Scientist: The target is a phosphodiesterase from Pseudomonadota, possibly just one domain of it, and the design is a 79-residue minibinder.

Target sequence: MAEHMLQGAALAVEAGLDDEVVIGALLHDIGHYVEEFPDADMLKEDRRHQETGATVLERWFPTRTVACVRQHVAAKRYLCAVEREYFEGLSDASVHTLGLQGGPMEPAECEAFEQTVPFLEDVLAVRRFDDAGKVAGRLVPPFEHYLPMLRALVRDHSPNAR

Starting binder: MRRRRVTRREFREDLRFLISVIRRILRDEFGIYEDVTIDSFSSTEEAKRWLRRMSRLPHPIIRQLAFIALVLIEADEEQ

Predicted starting complex, target first:
Amino acid sequence: MAEHMLQGAALAVEAGLDDEVVIGALLHDIGHYVEEFPDADMLKEDRRHQETGATVLERWFPTRTVACVRQHVAAKRYLCAVEREYFEGLSDASVHTLGLQGGPMEPAECEAFEQTVPFLEDVLAVRRFDDAGKVAGRLVPPFEHYLPMLRALVRDHSPNAR
Amino acid sequence: MRRRRVTRREFREDLRFLISVIRRILRDEFGIYEDVTIDSFSSTEEAKRWLRRMSRLPHPIIRQLAFIALVLIEADEEQ
Repeated sequence: MAEHMLQGAALAVEAGLDDEVVIGALLHDIGHYVEEFPDADMLKEDRRHQETGATVLERWFPTRTVACVRQHVAAKRYLCAVEREYFEGLSDASVHTLGLQGGPMEPAECEAFEQTVPFLEDVLAVRRFDDAGKVAGRLVPPFEHYLPMLRALVRDHSPNAR
Repeated sequence: MRRRRVTRREFREDLRFLISVIRRILRDEFGIYEDVTIDSFSSTEEAKRWLRRMSRLPHPIIRQLAFIALVLIEADEEQ
């Protein structure tokens, strides 16, 4: 799982994408833990903790990075609807999870997705790198390699950073 | 463009959340119960020491969350 995220980030670097997108690829599975698996220790009535999980990323990371993280599943559903070869290239496991996620987007969903999602090209690129980043044994930089990039994005996004 | 300053309350809420996700993973995947919250640390340095320990665990998501939390603490200290 961690190697998978690291492969996606490495592919984004090789493609010459901006640091904001590279970090979006790096962090996409954290978004899953932050947004889809709320902490069981939180209070039962605490919908604000779910929104707090979502807003943590927005508070500290650029919108471009957050879009790549948030739209990961939607990007899959979209590509399955608009690109026949993308859908046909999914593994059986990915087709199964696609069904659980709601299947390929309907045309009205595609239109809304295209009209409302910021940084759509980056969002789709990160999805494609995620699909490509499943090569067993591939050597890639560790997470620590990206710490200077992560620090810079957080500082540039935070007010009063030097 | 000037961005909104993160308040002390917002920073503490974000850190509390990141620590809670780490604790959930430890409990649910390893049966390990860490009884810490942001409020249980006597200082920022104590929190950083705990997060550094978490960053060395052989669990990639815990490590990423711990590093992110450490980066946020560093950013808060610089304002």

Where does the binder sit?

Colleague: Its first and third helices cover a largely helical patch of the target, with hydrophobic residues such as L27, I30, V56, W60 and F143 alongside the charged R59, E144 and R151. All structures here are computed, and effects on binding are judged from those models rather than measured.

Scientist: What happens with the binder swaps R27Y, E29W and R63Q?

Colleague: They are predicted to be neutral, so the parent sequence, our best so far, stays. In helix 1, R27 and E29 only graze target D39 and Y33, and the aromatic replacements find no lasting partner. In helix 3, Q63 gives up a salt bridge to target E144, which appears dispensable.

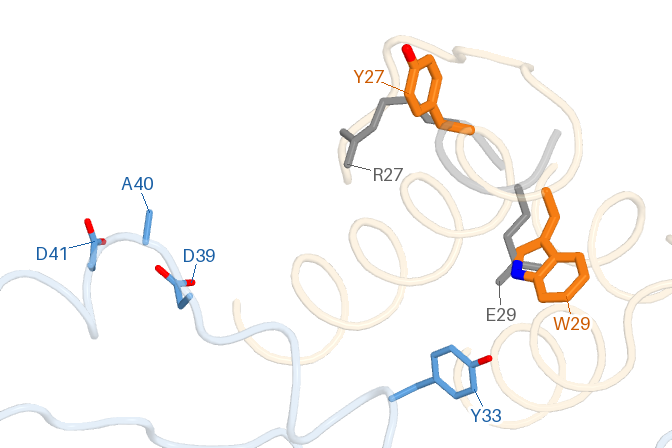
Binder swaps E29W and R27Y near target Y33 and D39, with old side chains in gray, new ones in orange and target residues in blue. Each close-up shows one of several predicted models, with close polar atoms joined by dashes; the text counts only contacts that most of the models share.

Scientist: And D14L with P60W?

Colleague: Predicted affinity decreases sharply. D14, in helix 1, lies against target V56, forms a salt bridge with R59 and hydrogen-bonds to W60. Leucine keeps nonpolar contact but can make neither polar bond. The new tryptophan in helix 3 reaches target M1, A2, M5 and D29, while the binder moves and loses contacts elsewhere. Either swap could be responsible.

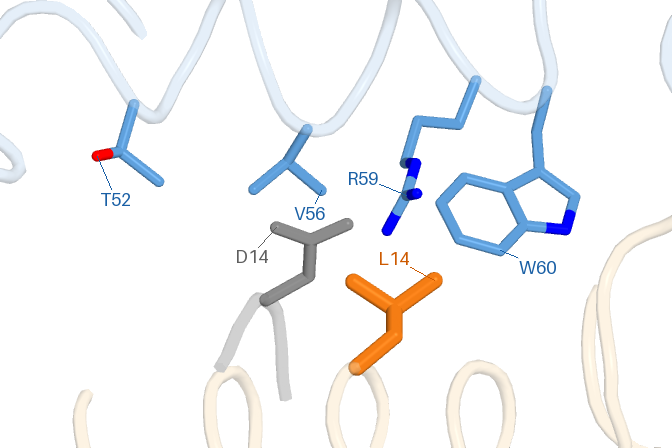
D14L beside target V56, R59 and W60.

Scientist: What about R4P and I38F?

Colleague: This variant ranks higher and becomes the parent sequence. Both positions are in loops: residue 4 skims target P159 before and after, and residue 38 stays off the target. Elsewhere, binder V21 meets target Y33 and binder R27 pairs with target D39, while the R63 salt bridge goes. Proline may stiffen its loop, but the swapped residues' contacts don't explain the gain.

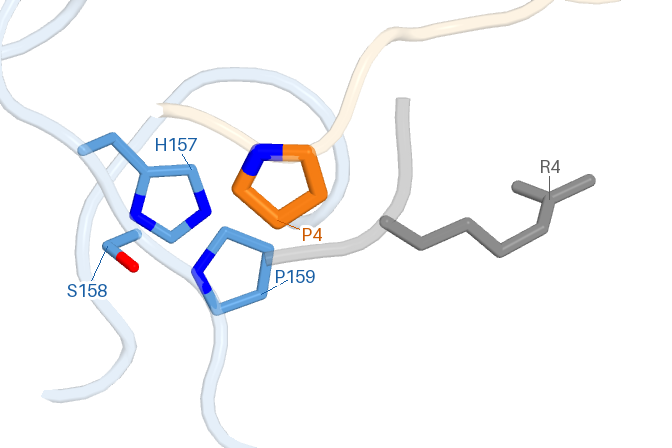
R4P near target H157, S158 and P159, with the old binder overlaid on the new pose.

Scientist: How do R3Q, F11Y and I68L fare?

Colleague: The ranking is essentially unchanged, and they are not kept. Q3, in the opening loop, lets go of target H157. Y11, in helix 1, rests against target W60 as phenylalanine does, and residue 68, in helix 3, trades target L27 for F61. These two conservative swaps plausibly preserve the hydrophobic fit.

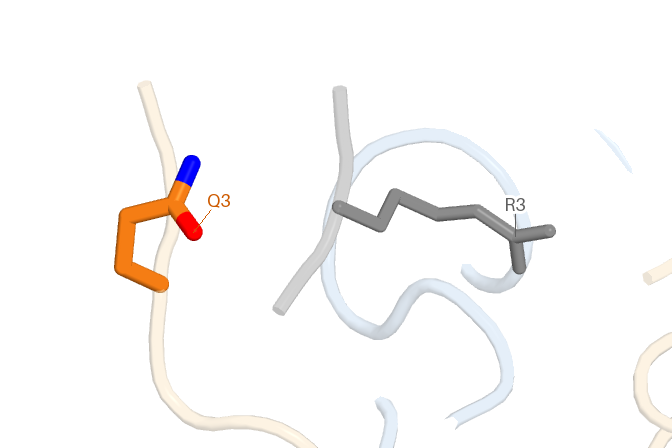
R3Q, with the old binder overlaid on the new pose and no target residue near enough to draw.

Scientist: Suppose we take R3Y and D14W.

Colleague: That pair is predicted to be strongly deleterious. The model cannot place the binder reliably, so there are no new contacts to read. In the parent, R3 touches target H157 and D14 bonds to target R59 and W60. Since losing the H157 contact is tolerated in the previous variant, I suspect the bulky, uncharged tryptophan.

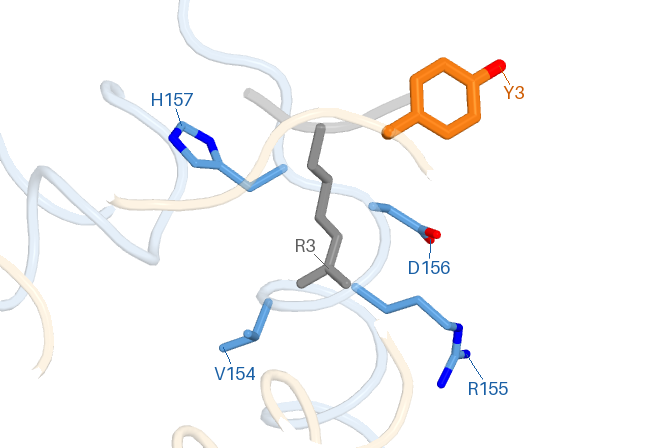
R3Y near target V154, R155 and H157, with the variant overlaid on the parent's pose.

Scientist: What do E10F and D14L do together?

Colleague: They rank far lower. Both remove helix 1 carboxylates that sit by target R59. The binder settles differently, with F10 against target W60, F61 and V154, and L14 only brushing L57 and F61. Binder E13 takes over the bonds to target R59 and W60, but binder V6 and F11 lose their contacts there. Restoring those bonds from another position seems insufficient.

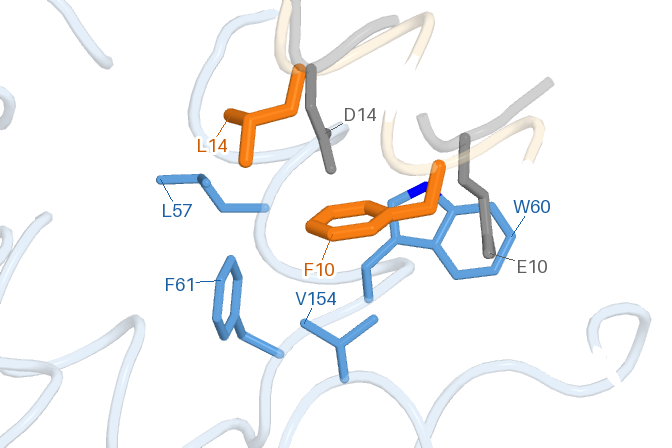
E10F and D14L with target L57, W60, F61 and V154, the old binder overlaid on the new pose.

Scientist: And M1E, E10M and R24N?

Colleague: Predicted affinity holds steady, and the parent stays. Residue 1 is off the target either way. M10 lies along target R59 as glutamate does, suggesting that a long, flexible side chain serves there without a charge. In helix 1, N24 exchanges a faint contact with target D39 for one with M42.

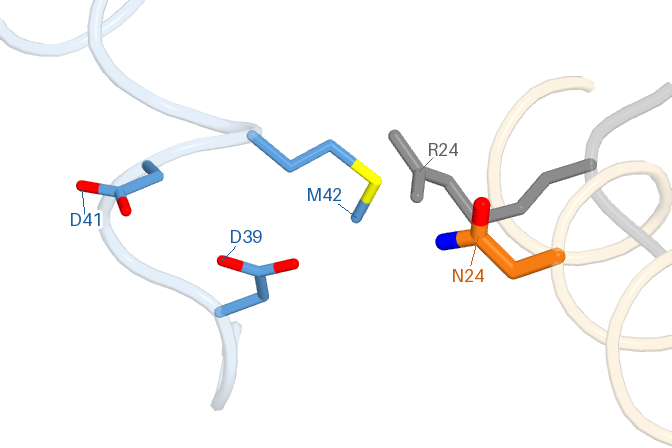
R24N near target D39, D41 and M42.

Scientist: How about D14I with E74V?

Colleague: Here predicted affinity decreases steeply, and no trustworthy bound arrangement emerges. The swaps remove the carboxylates that pair with target R59 and, from helix 3, with target R151. Both replacements are also beta-branched, which helices tend to disfavor, so lost charge pairing and weaker helices may both contribute.

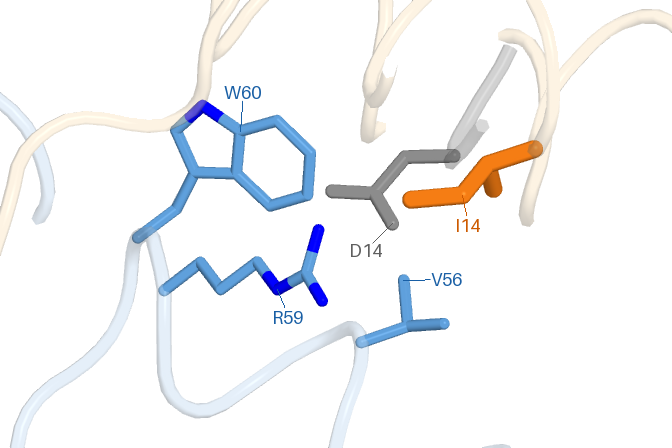
D14I beside target V56, R59 and W60.

Scientist: What comes of R24W, Q64F and D76E?

Colleague: The variant ranks lower. Q64, in helix 3, nestles among target L27, I30 and F143 and hydrogen-bonds to the backbone of L26. Phenylalanine extends the contact to target M5 but cannot make that bond. W24 gains target Y33 and F37, while binder V21 loses Y33, and residue 76 stays clear. Glutamine's fit may matter more than added hydrophobic surface, though no swap is isolated.

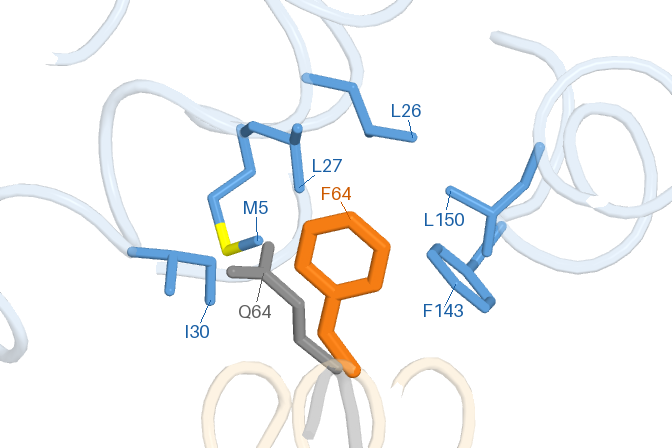
Q64F among target M5, L26, L27, I30 and F143.

Scientist: And I68P, V71M and E78S, all in helix 3?

Colleague: They are predicted to be deleterious. P68 still touches target L27, but proline lacks the backbone NH that a helix needs and may distort it. M71 keeps target R151 and loses V154, and S78 drops a marginal contact with target R155. Proline is my main suspect, though the methionine may also fit poorly.

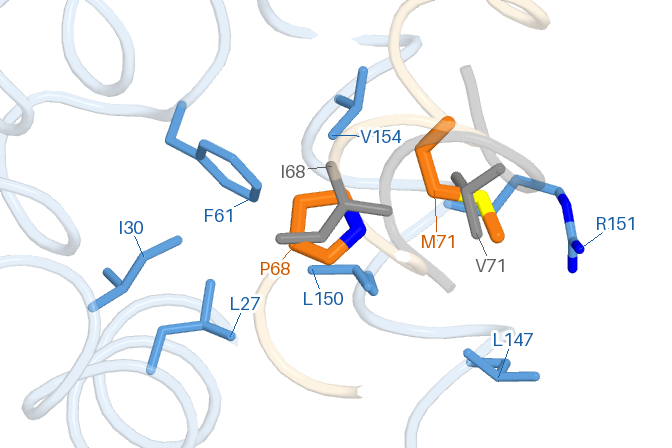
V71M and I68P near target L27, L150, R151 and V154.

Scientist: What about R3S, P4W and D14F?

Colleague: There is a large decrease in predicted affinity. S3 leaves target H157, W4 spreads over target E58, R59 and H157, and the binder is repositioned. F14 contacts target V56 and L57, without aspartate's bonds to R59 and W60. Once more, nonpolar contact seems a poor substitute for them.

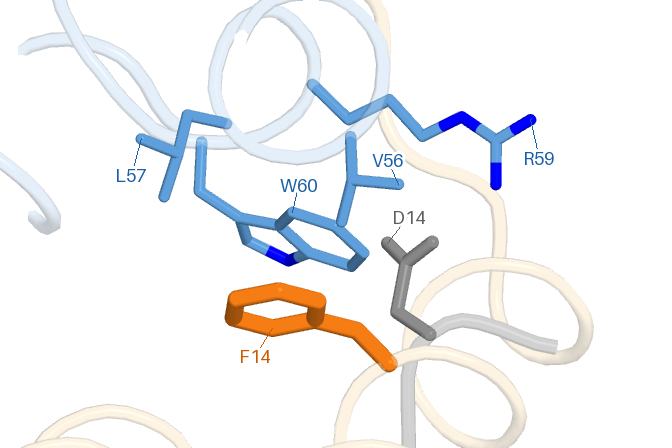
D14F near target V56, L57, R59 and W60.

Scientist: Where do R24A, Q64T and E74Q land?

Colleague: They rank lower than the parent. The shorter T64 keeps only target L27, losing I30, F143 and the backbone bond to L26. Uncharged Q74 loses the salt bridge to target R151. A24 meets target Y33, but the binder slides, and its V6 and F11 come off target W60. The losses at 64 and 74 could each contribute.

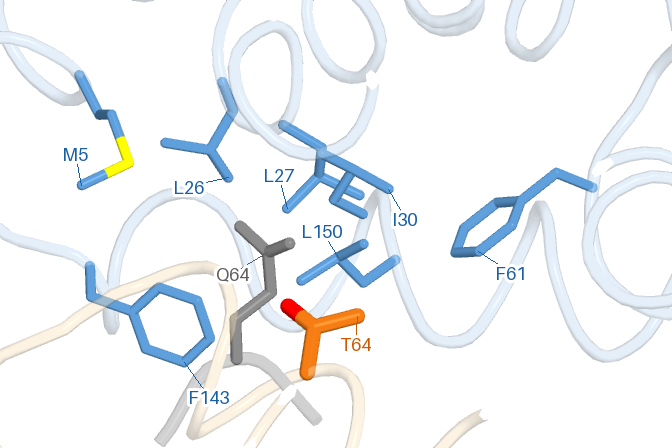
Q64T near target L26, L27, I30 and F143.

Scientist: What happens with R27E and E29N?

Colleague: The pair is predicted to be neutral and is not kept. Reversing the charge at 27 removes the salt bridge to target D39, and N29 loses a faint touch on target Y33. Binder R63 regains target E144, which might compensate, though these outer salt bridges may simply count for little.

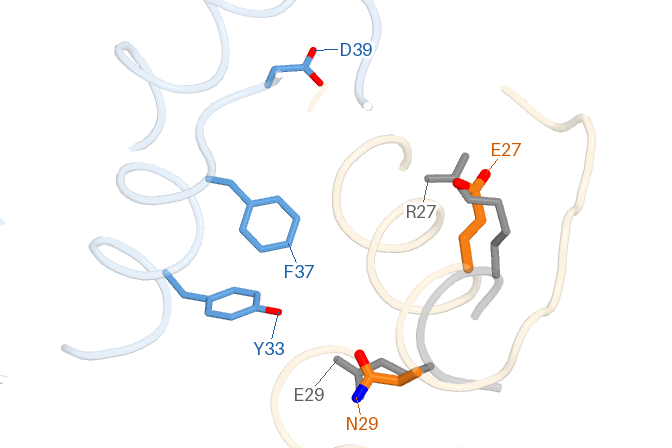
R27E and E29N near target Y33, F37 and D39.

Scientist: And F67Y, V71I and L72F?

Colleague: Predicted affinity increases, making this the parent sequence. All three sit in helix 3. Y67 retains the ring's contacts with target F143, E144 and L147, and its hydroxyl adds a hydrogen bond to E144. I71 keeps target R151 and V154 and reaches L150. F72 keeps target W60 and adds F61. Modest enlargements appear to fill out the existing fit, although the credit belongs to the group.

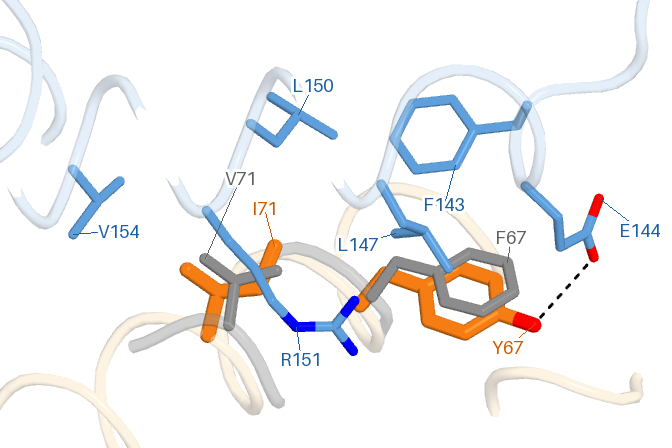
V71I and F67Y with target F143, E144, L147, L150, R151 and V154.

Scientist: How do R3H, R24G and R63Q compare with that parent?

Colleague: They rank about level, so it stays. H3 loses arginine's hydrogen bonds to target H157, G24 retains only a trace of contact with target F37, and Q63 gives up the salt bridge to target E144. These arginines look well engaged, yet apparently add little.

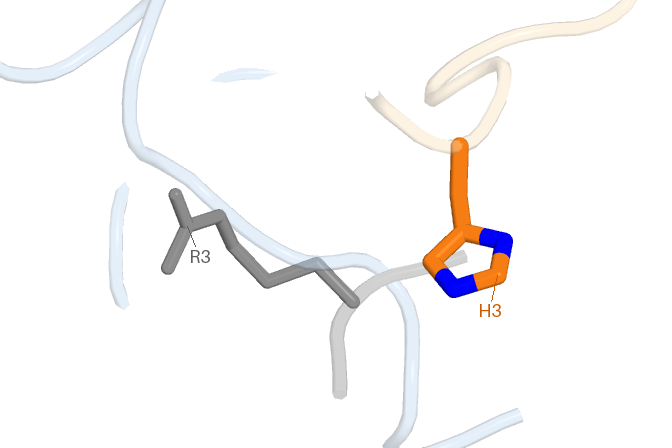
R3H, with the old binder overlaid on the new pose and no target residue within drawing range.

Scientist: What about E13L, D14A and E74Q?

Colleague: This combination is predicted to be deleterious. L13, in helix 1, removes a negative charge near target E51 but hardly reaches V56. A14 touches target W60 without either of aspartate's bonds, and Q74 only grazes target R151. Binder E10 now pairs with target R59. That, or alanine's small size, may explain why the drop is milder than with larger residues at 14.

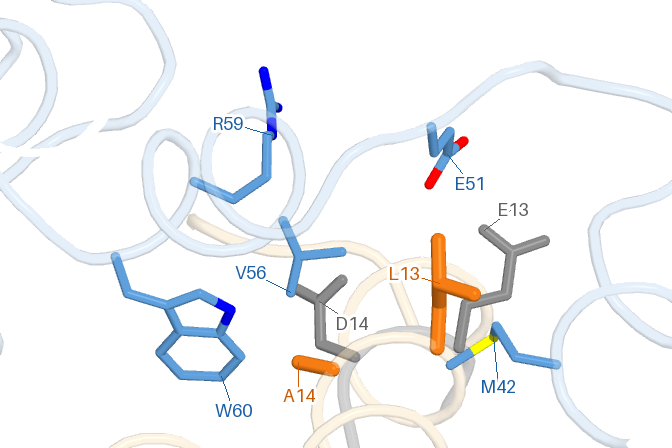
D14A and E13L near target E51, V56, R59 and W60.

Scientist: Which design comes out best overall?

Colleague: The one carrying R4P, I38F, F67Y, V71I and L72F. It ranks higher than the start, and its interface is predicted with confidence.

Final binder: MRRPRVTRREFREDLRFLISVIRRILRDEFGIYEDVTFDSFSSTEEAKRWLRRMSRLPHPIIRQLAYIALIFIEADEEQ

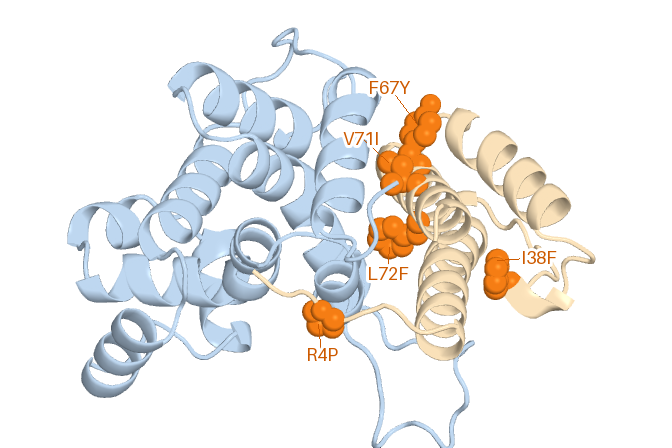
The final complex, with the target in pale blue, the binder in pale orange and side chains that differ from the start as orange spheres.

Scientist: So what does this target want from a binder?

Colleague: The predictions favor aspartate at binder position 14, bonding to target R59 and W60. Every variant replacing it ranks lower, though always with other swaps present. With less certainty, they favor glutamine at 64, against target I30 and F143, and glutamate at 74, opposite target R151.

Around these, they favor a snug hydrophobic face: an aromatic at 11 against target W60, isoleucine or leucine at 68, and, as a set, tyrosine at 67 for target E144, isoleucine at 71 for target L150 and V154, and phenylalanine at 72 for target W60 and F61. Binder positions 3, 24, 27, 29 and 63 look more tolerant. The things to avoid are proline in the middle of helix 3 and trading the polar bonds at 14, 64 or 74 for extra hydrophobic contact.